# Nanobody mutations against a DUF2116 family Zn-ribbon domain-containing protein

Target, from a Rikenellaceae bacterium: MRTKKQTKCYCLECGTELTGRKGKKFCNTDCKNKYNNRKNQTIRRYKEETINRLSRNYEILESLLMEKLPNMGLKELNSLGFDDNCFTIRTKENHGHDTRCCFDISYDITSNKIFNIKRKSLTKD

Starting nanobody (the binder), numbered sequentially along the chain: QVQLQESGGGLVQAGGSLRLSCAASGSSLSIKSAGWYRQAPGKQREFVAISVIPGSLPAGSVKGRFTISRDNAKNTVYLQMNSLEPEDTAVYYCNVFIERVLYWGQGTQVTVSA

In silico complex, binder last:
Amino acid sequence: MRTKKQTKCYCLECGTELTGRKGKKFCNTDCKNKYNNRKNQTIRRYKEETINRLSRNYEILESLLMEKLPNMGLKELNSLGFDDNCFTIRTKENHGHDTRCCFDISYDITSNKIFNIKRKSLTKD
Amino acid sequence: QVQLQESGGGLVQAGGSLRLSCAASGSSLSIKSAGWYRQAPGKQREFVAISVIPGSLPAGSVKGRFTISRDNAKNTVYLQMNSLEPEDTAVYYCNVFIERVLYWGQGTQVTVSA
Repeated sequence: MRTKKQTKCYCLECGTELTGRKGKKFCNTDCKNKYNNRKNQTIRRYKEETINRLSRNYEILESLLMEKLPNMGLKELNSLGFDDNCFTIRTKENHGHDTRCCFDISYDITSNKIFNIKRKSLTKD
Repeated sequence: QVQLQESGGGLVQAGGSLRLSCAASGSSLSIKSAGWYRQAPGKQREFVAISVIPGSLPAGSVKGRFTISRDNAKNTVYLQMNSLEPEDTAVYYCNVFIERVLYWGQGTQVTVSA
């Protein structure tokens, strides 16, 4: 068993030099809680941002589907808040022409337009 | 059940302005999107503008002249029409998408005289 040496470690939250056992990360519970809360908030924010982008795309696609607008230029779609880098599934790729899904709505997309907006059947045999 | 009432149509000289209103009545509702369409005599109904908050998009033929807006607290959708031309003469219809249903208004006549 290696004898425990006093090694210089620093609190991950406040930066204060720590003393004590190897692997100590925080000077007290308050610092531990602050650090974990900030870390968890950051992780939650990243996930929420992606979910919000997908949700916005879904709202737009569903509205276009219901309004029976058969196609839309990509610049116009982006002006509605559509994020063409965000989708759930790519089901087909044909040299400059993708078929993608945002949850249960599929669409085709090229460099300058989106079209063929359809709701997928949610039931499978 | 949702009922839509359009208003604000009428006769206006070319170059003039009108503001159409479309009020939704019924139980407490959340409008997901709203649209304006128009139909001139002898023509098919055509898209004018759509609102999916916060974004909105006019049709190319009316870009820069027509603006769609909403007041969600009043469940009312508006179409501001500026620089009106005789070619804008038509019956204007609003619709609203609520939950899974698209509701249509009865239409309001807009007539633009030369």

All structures and outcomes were computed by modelling each complex, and none was measured.

## Trial 1: Ile50 to Lys

Applied to the starting design, Ile50 to Lys was predicted to strongly disfavor binding. This CDR2 isoleucine had packed against target Glu67, and without it the complex could not be modelled reliably. Although lysine can pair with glutamate, the site may have been too enclosed for a long, charged side chain.

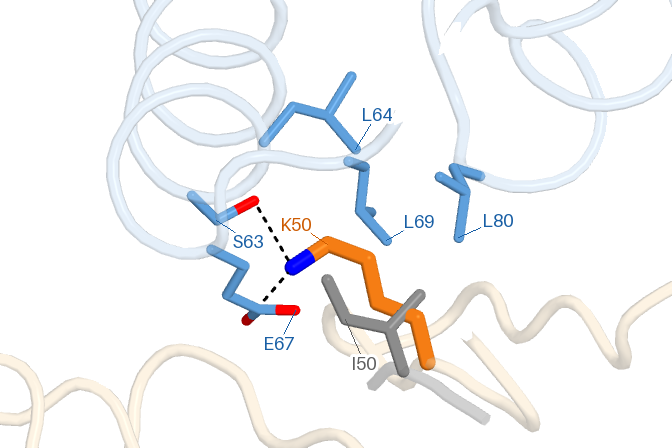
Ile50 to Lys near target Leu64, Glu67 and Leu69, with the old side chain gray, the new one orange and target residues blue. Throughout, dashed lines are the polar contacts of just the one model drawn; a bond that most other predictions lack is treated as absent in the text.

## Trial 2: Gly55 to Pro

When Gly55 to Pro was tried, modelled binding dropped sharply. Gly55, in CDR2, had grazed target Arg56, Ser79 and Leu80, whereas the variant had no dependable placement. Proline restricts the backbone, which may have denied the loop the shape it needed.

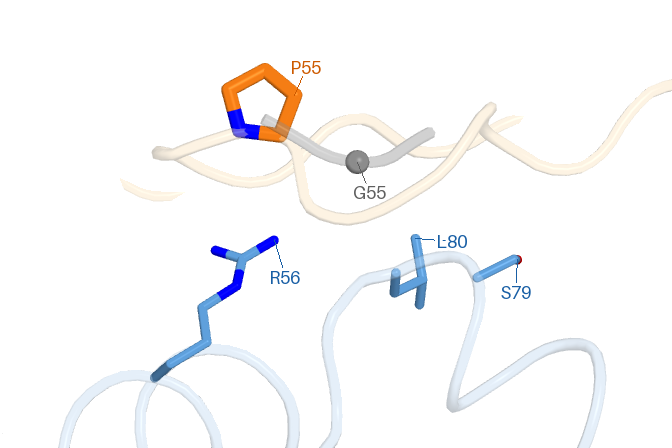
Gly55 to Pro, overlaid on the earlier pose, with target Arg56, Ser79 and Leu80.

## Trial 3: Gly55 to Tyr

With Gly55 to Tyr, predicted affinity stayed about where it was, and the mutation was not kept. Tyrosine replaced glycine's marginal contacts with packing against target Leu80 and Gly81. Since a large ring was tolerated, proline's difficulty probably lay in backbone geometry rather than size.

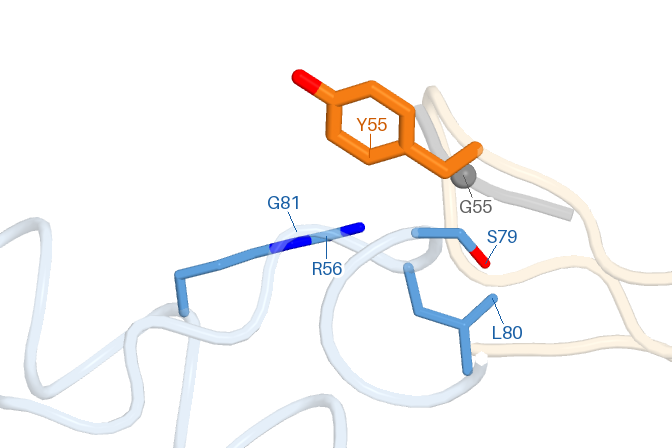
Gly55 to Tyr with target Arg56, Ser79, Leu80 and Gly81.

## Trial 4: Leu102 to Gly

Leu102 to Gly was highly unfavorable for predicted binding. The CDR3 leucine had rested against target Met66, and the variant's binding mode was uncertain. Removing the side chain presumably cost a hydrophobic contact and may also have loosened the loop.

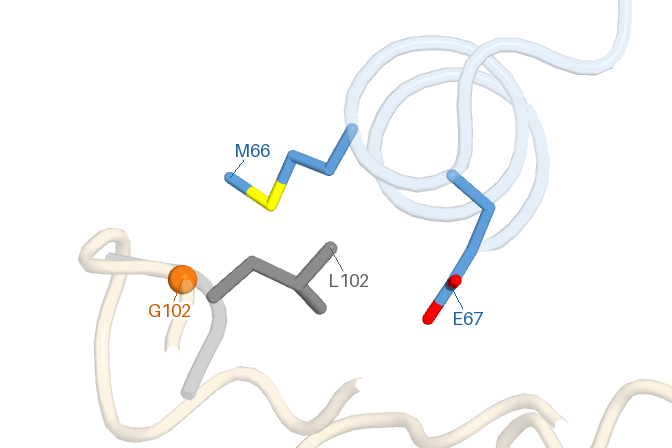
Leu102 to Gly with target Met66 and Glu67.

## Trial 5: Gly35 to Lys

The Gly35 to Lys change badly hurt computed binding. This CDR1 glycine had just reached target Glu67, and lysine yielded no credible complex. The space beside the target helix was probably too small for it, despite the complementary charge.

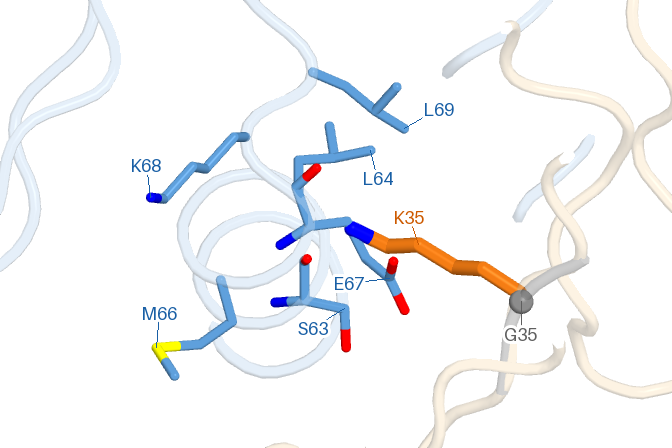
Gly35 to Lys, overlaid on the earlier pose, with target Ser63, Leu64, Glu67 and Leu69.

## Trial 6: Ser33 to Arg

The Ser33 to Arg variant was expected to bind far more weakly than the current lead, still the starting design. In CDR1, Ser33 had hydrogen-bonded to target Ser63; with arginine, the pose became unreliable. A short hydrogen bond between serines suggests a close approach, with little room for a long side chain.

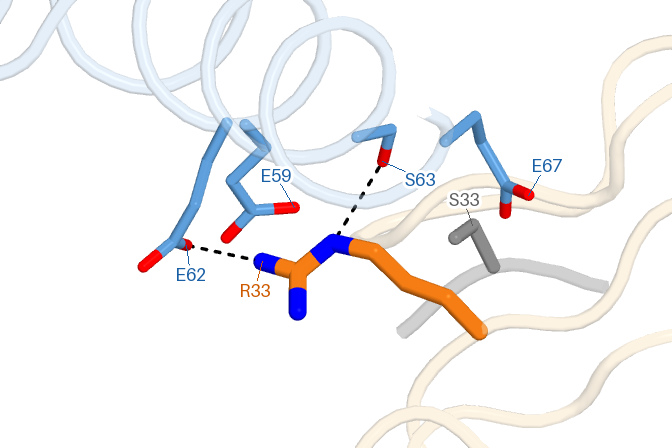
Ser33 to Arg with target Glu59, Glu62, Ser63 and Glu67.

## Trial 7: Ser33 to Tyr

Applied to the current lead, Ser33 to Tyr strongly disfavored binding in the model, and no reliable complex emerged. Tyrosine retains a hydroxyl but holds it much farther out, likely too far to reproduce the bond to target Ser63. Together with the arginine result, this suggested a size limit.

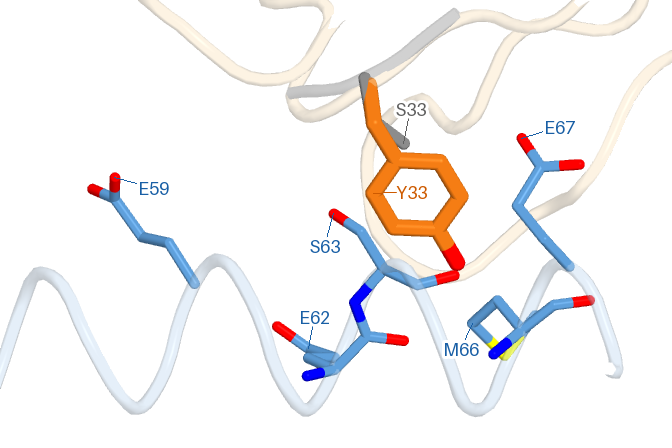
Ser33 to Tyr, overlaid on the earlier pose, with target Glu62, Ser63 and Met66.

## Trial 8: Gly55 to Pro and Leu57 to Tyr

When Gly55 to Pro and Leu57 to Tyr were tried together, predicted binding dropped steeply. Leu57, in CDR2, had nestled against target Met72, Glu76 and Leu80, but the double mutant could not be placed with confidence. Proline alone had done as much, so tyrosine's effect remained unknown.

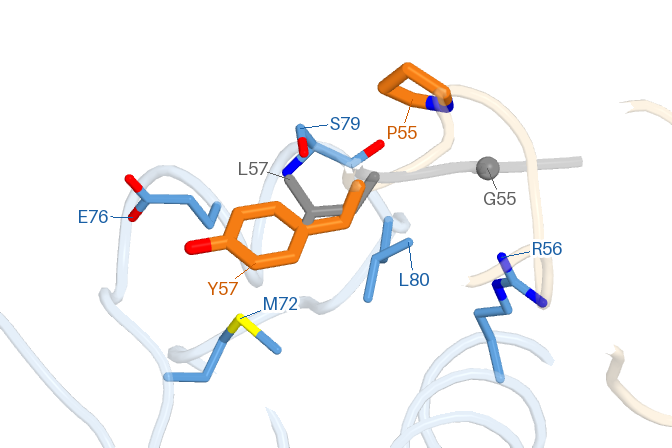
Gly55 to Pro and Leu57 to Tyr, overlaid on the earlier pose, with target Met72, Glu76, Ser79 and Leu80.

## Trial 9: Val52 to Ile

With Val52 to Ile, computed affinity was essentially unchanged, and valine was retained. This CDR2 valine had packed against target Ile60 and hydrogen-bonded through its backbone to target Arg56. Isoleucine kept the Ile60 contact and reached target Ser63 but lacked the hydrogen bond, changes that may have offset each other.

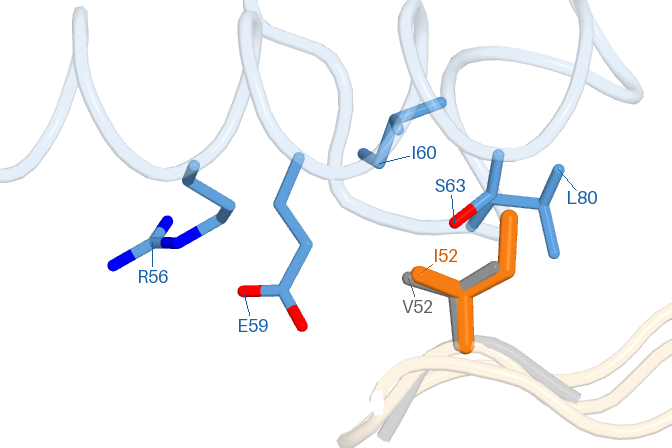
Val52 to Ile with target Arg56, Ile60 and Ser63.

## Trial 10: Ile53 to Val

Ile53 to Val was roughly neutral for predicted binding and was not adopted. Both residues hydrogen-bonded to target Arg56 through the CDR2 backbone, which probably explains why a shorter side chain mattered little.

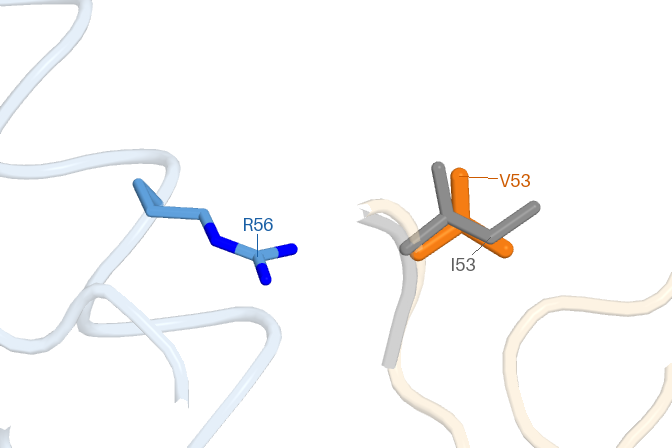
Ile53 to Val with target Arg56.

## Trial 11: Leu57 to Asn

The Leu57 to Asn change severely hurt modelled binding. Leucine's packing against target Met72, Glu76 and Leu80 gave way to an uncertain pose. Asparagine is similar in size but polar, suggesting that this largely hydrophobic patch needed a nonpolar partner.

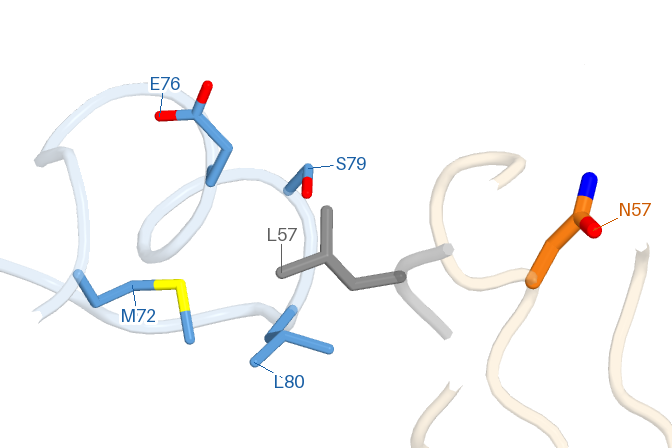
Leu57 to Asn, overlaid on the earlier pose, with target Met72, Glu76 and Leu80.

## Trial 12: Pro58 to Ala

The Pro58 to Ala variant was expected to bind more strongly than the current lead and replaced it. Neither residue made a persistent contact with the target, so contacts did not explain the gain. A freer CDR2 backbone may have helped neighboring Leu57 settle.

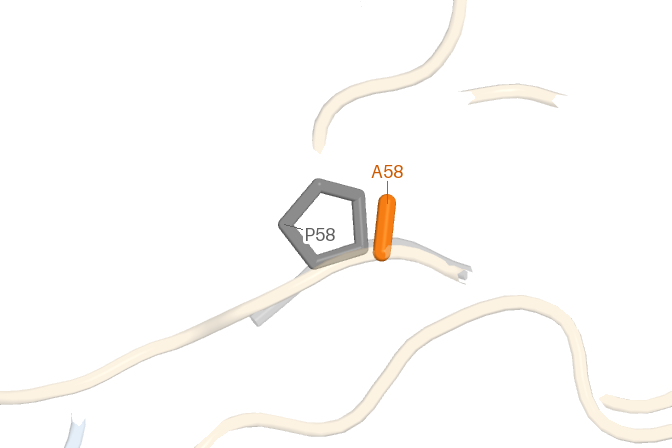
Pro58 to Ala, with no target residue close enough to be drawn.

## Trial 13: Ala34 to Arg

Applied to the current lead, Ala34 to Arg was predicted to disfavor binding heavily. The CDR1 alanine had only brushed target Glu67, and the variant lacked a trustworthy pose. Arginine's bulk may have disturbed either the interface or the nanobody's own packing.

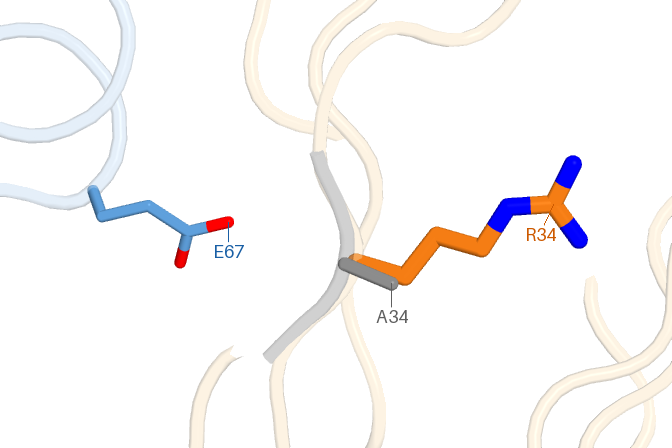
Ala34 to Arg, overlaid on the earlier pose, with target Glu67.

## Trial 14: Gly35 to Ala

When Gly35 to Ala was tried, binding rose in the model, and the mutation joined Ala58 in the current lead. Alanine, like glycine, only grazed target Glu67, while binder Ile50 stopped packing against that residue. The contacts thus offered no clear explanation. A methyl group may have steadied the backbone or filled a gap too small for lysine.

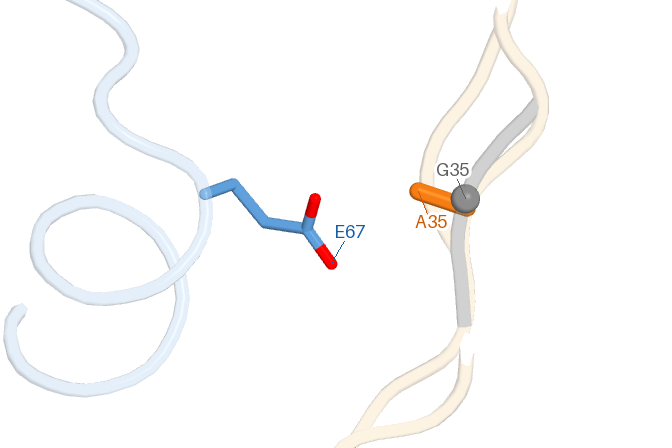
Gly35 to Ala with target Glu67.

## Trial 15: Lys32 to Tyr

With Lys32 to Tyr, predicted affinity fell sharply. The CDR1 lysine had formed a salt bridge with target Glu62, and the variant was not modelled in any convincing pose. An uncharged ring cannot replace that pairing, which probably helped to position the binder.

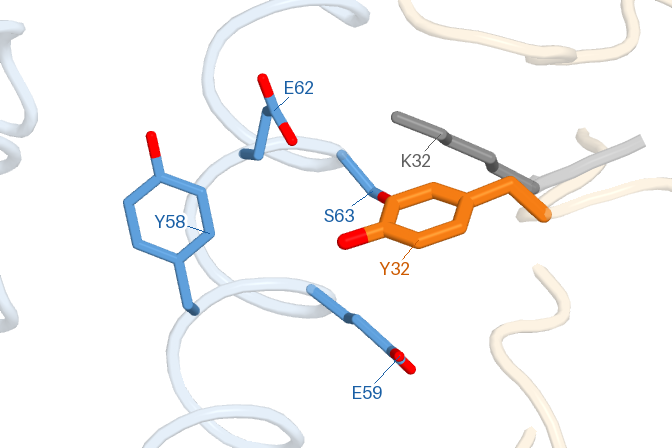
Lys32 to Tyr with target Tyr58, Glu59, Glu62 and Ser63.

## Trial 16: Arg100 to Met

Arg100 to Met was very unfavorable for computed binding. Both CDR3 residues made only glancing contact with target Met66, and binder Pro54 gained packing against target Arg56, so the contacts did not account for the loss. Arginine may have supported the loop or provided longer-range attraction to the target's glutamates.

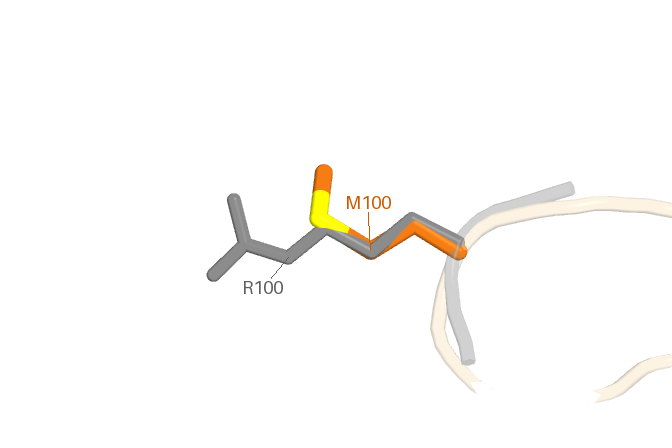
Arg100 to Met, with no target residue close enough to be drawn.

## Trial 17: Pro54 to Ser

The Pro54 to Ser change helped predicted binding and was carried forward. Where proline had merely skimmed target Arg56, serine packed against it and hydrogen-bonded to the backbone of target Leu80. Binder Val52 also gained packing against Leu80, and binder Gly55 formed a backbone-to-backbone hydrogen bond with it. A more flexible, polar residue apparently let CDR2 fit against the end of this target helix.

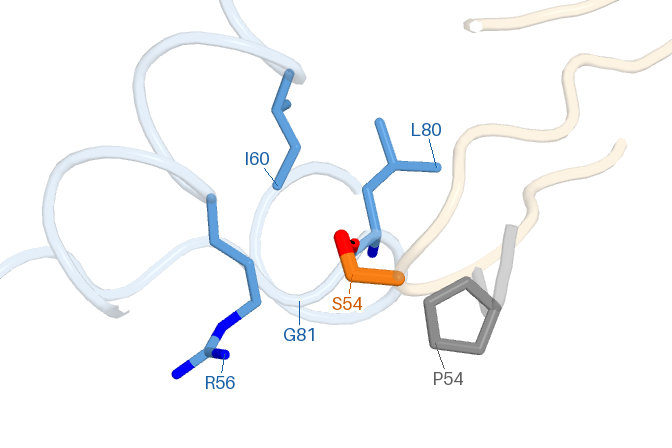
Pro54 to Ser with target Arg56, Ile60, Leu80 and Gly81.

## Trial 18: Lys32 to Arg and Leu57 to Met

The variant combining Lys32 to Arg and Leu57 to Met was expected to bind more strongly than the current lead, and both mutations were kept. Arginine, with its broader charged group, formed salt bridges with target Glu59 as well as Glu62. Methionine preserved leucine's packing against target Met72, Glu76 and Leu80.

Elsewhere, binder Ser56 gained a backbone-to-backbone hydrogen bond with target Ser79, while binder Lys63 came near the like-charged target Lys75. Neither mutation was tried alone, so the gain could not be assigned to either.

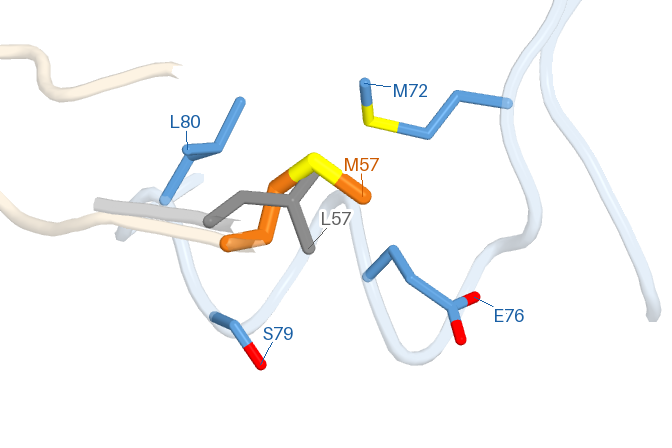
Leu57 to Met with target Met72, Glu76, Ser79 and Leu80.

## Trial 19: Arg32 to Asn

Applied to the current lead, Arg32 to Asn strongly disfavored modelled binding and was rejected. Asparagine, short and neutral, could not reproduce the salt bridges with target Glu59 and Glu62, and the pose became doubtful. As with tyrosine, the loss of positive charge was the likely cause.

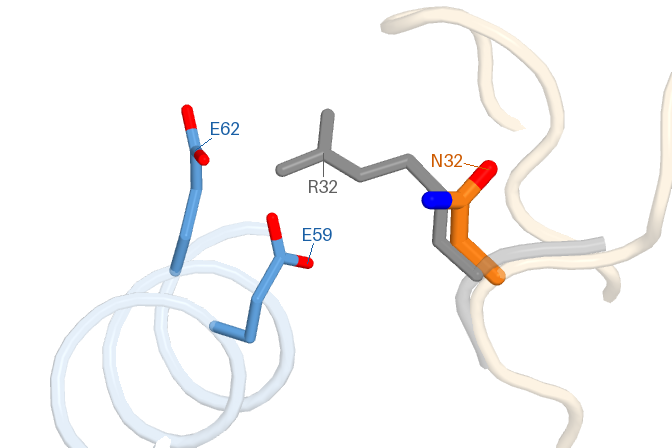
Arg32 to Asn, overlaid on the earlier pose, with target Glu59 and Glu62.

## Final design

The best design, from trial 18, carried Lys32 to Arg, Gly35 to Ala, Pro54 to Ser, Leu57 to Met and Pro58 to Ala. It was predicted to bind far better than the starting nanobody, with a confidently modelled interface.

Final sequence: QVQLQESGGGLVQAGGSLRLSCAASGSSLSIRSAAWYRQAPGKQREFVAISVISGSMAAGSVKGRFTISRDNAKNTVYLQMNSLEPEDTAVYYCNVFIERVLYWGQGTQVTVSA

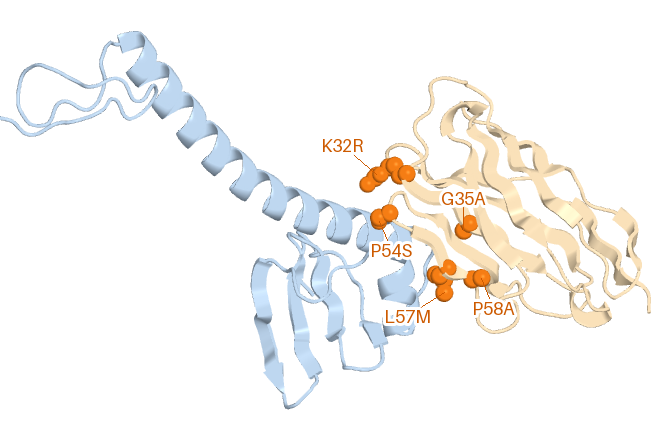
The final complex, with the target pale blue, the binder pale orange and side chains that differ from the start as orange spheres.

## What the predictions favor against this target

Along the target helix bearing Glu59 to Glu67, the predictions favored a long, positively charged side chain at binder position 32, facing Glu59 and Glu62. They also favored small residues at binder positions 33 to 35: serine to hydrogen-bond with target Ser63, followed by two alanines. Hydrophobic binder residues Leu102 and Phe97 covered target Met66. In the framework, Tyr37 hydrogen-bonded to target Glu67, as did CDR3 Asn95, and Phe47 packed against target Leu69. Of these last five binder residues, only Leu102 was tested.

Around target Leu80, the predictions favored a CDR2 with serine at 54 and alanine at 58 in place of prolines, and with backbone hydrogen bonds to target Ser79 and Leu80. Binder position 57 suited a nonpolar residue, leucine or methionine, against target Met72, Glu76 and Leu80. Binder Lys63 formed a salt bridge with that glutamate in the final model.

The predictions argued against bulky residues at binder positions 33 to 35, lysine at 50, proline at 55, asparagine at 57 and glycine at 102, and against removing the positive charge at 32 or 100. A nearby target glutamate was not reason enough to add a charge: lysine or arginine at 33, 34, 35 or 50 sharply weakened predicted binding.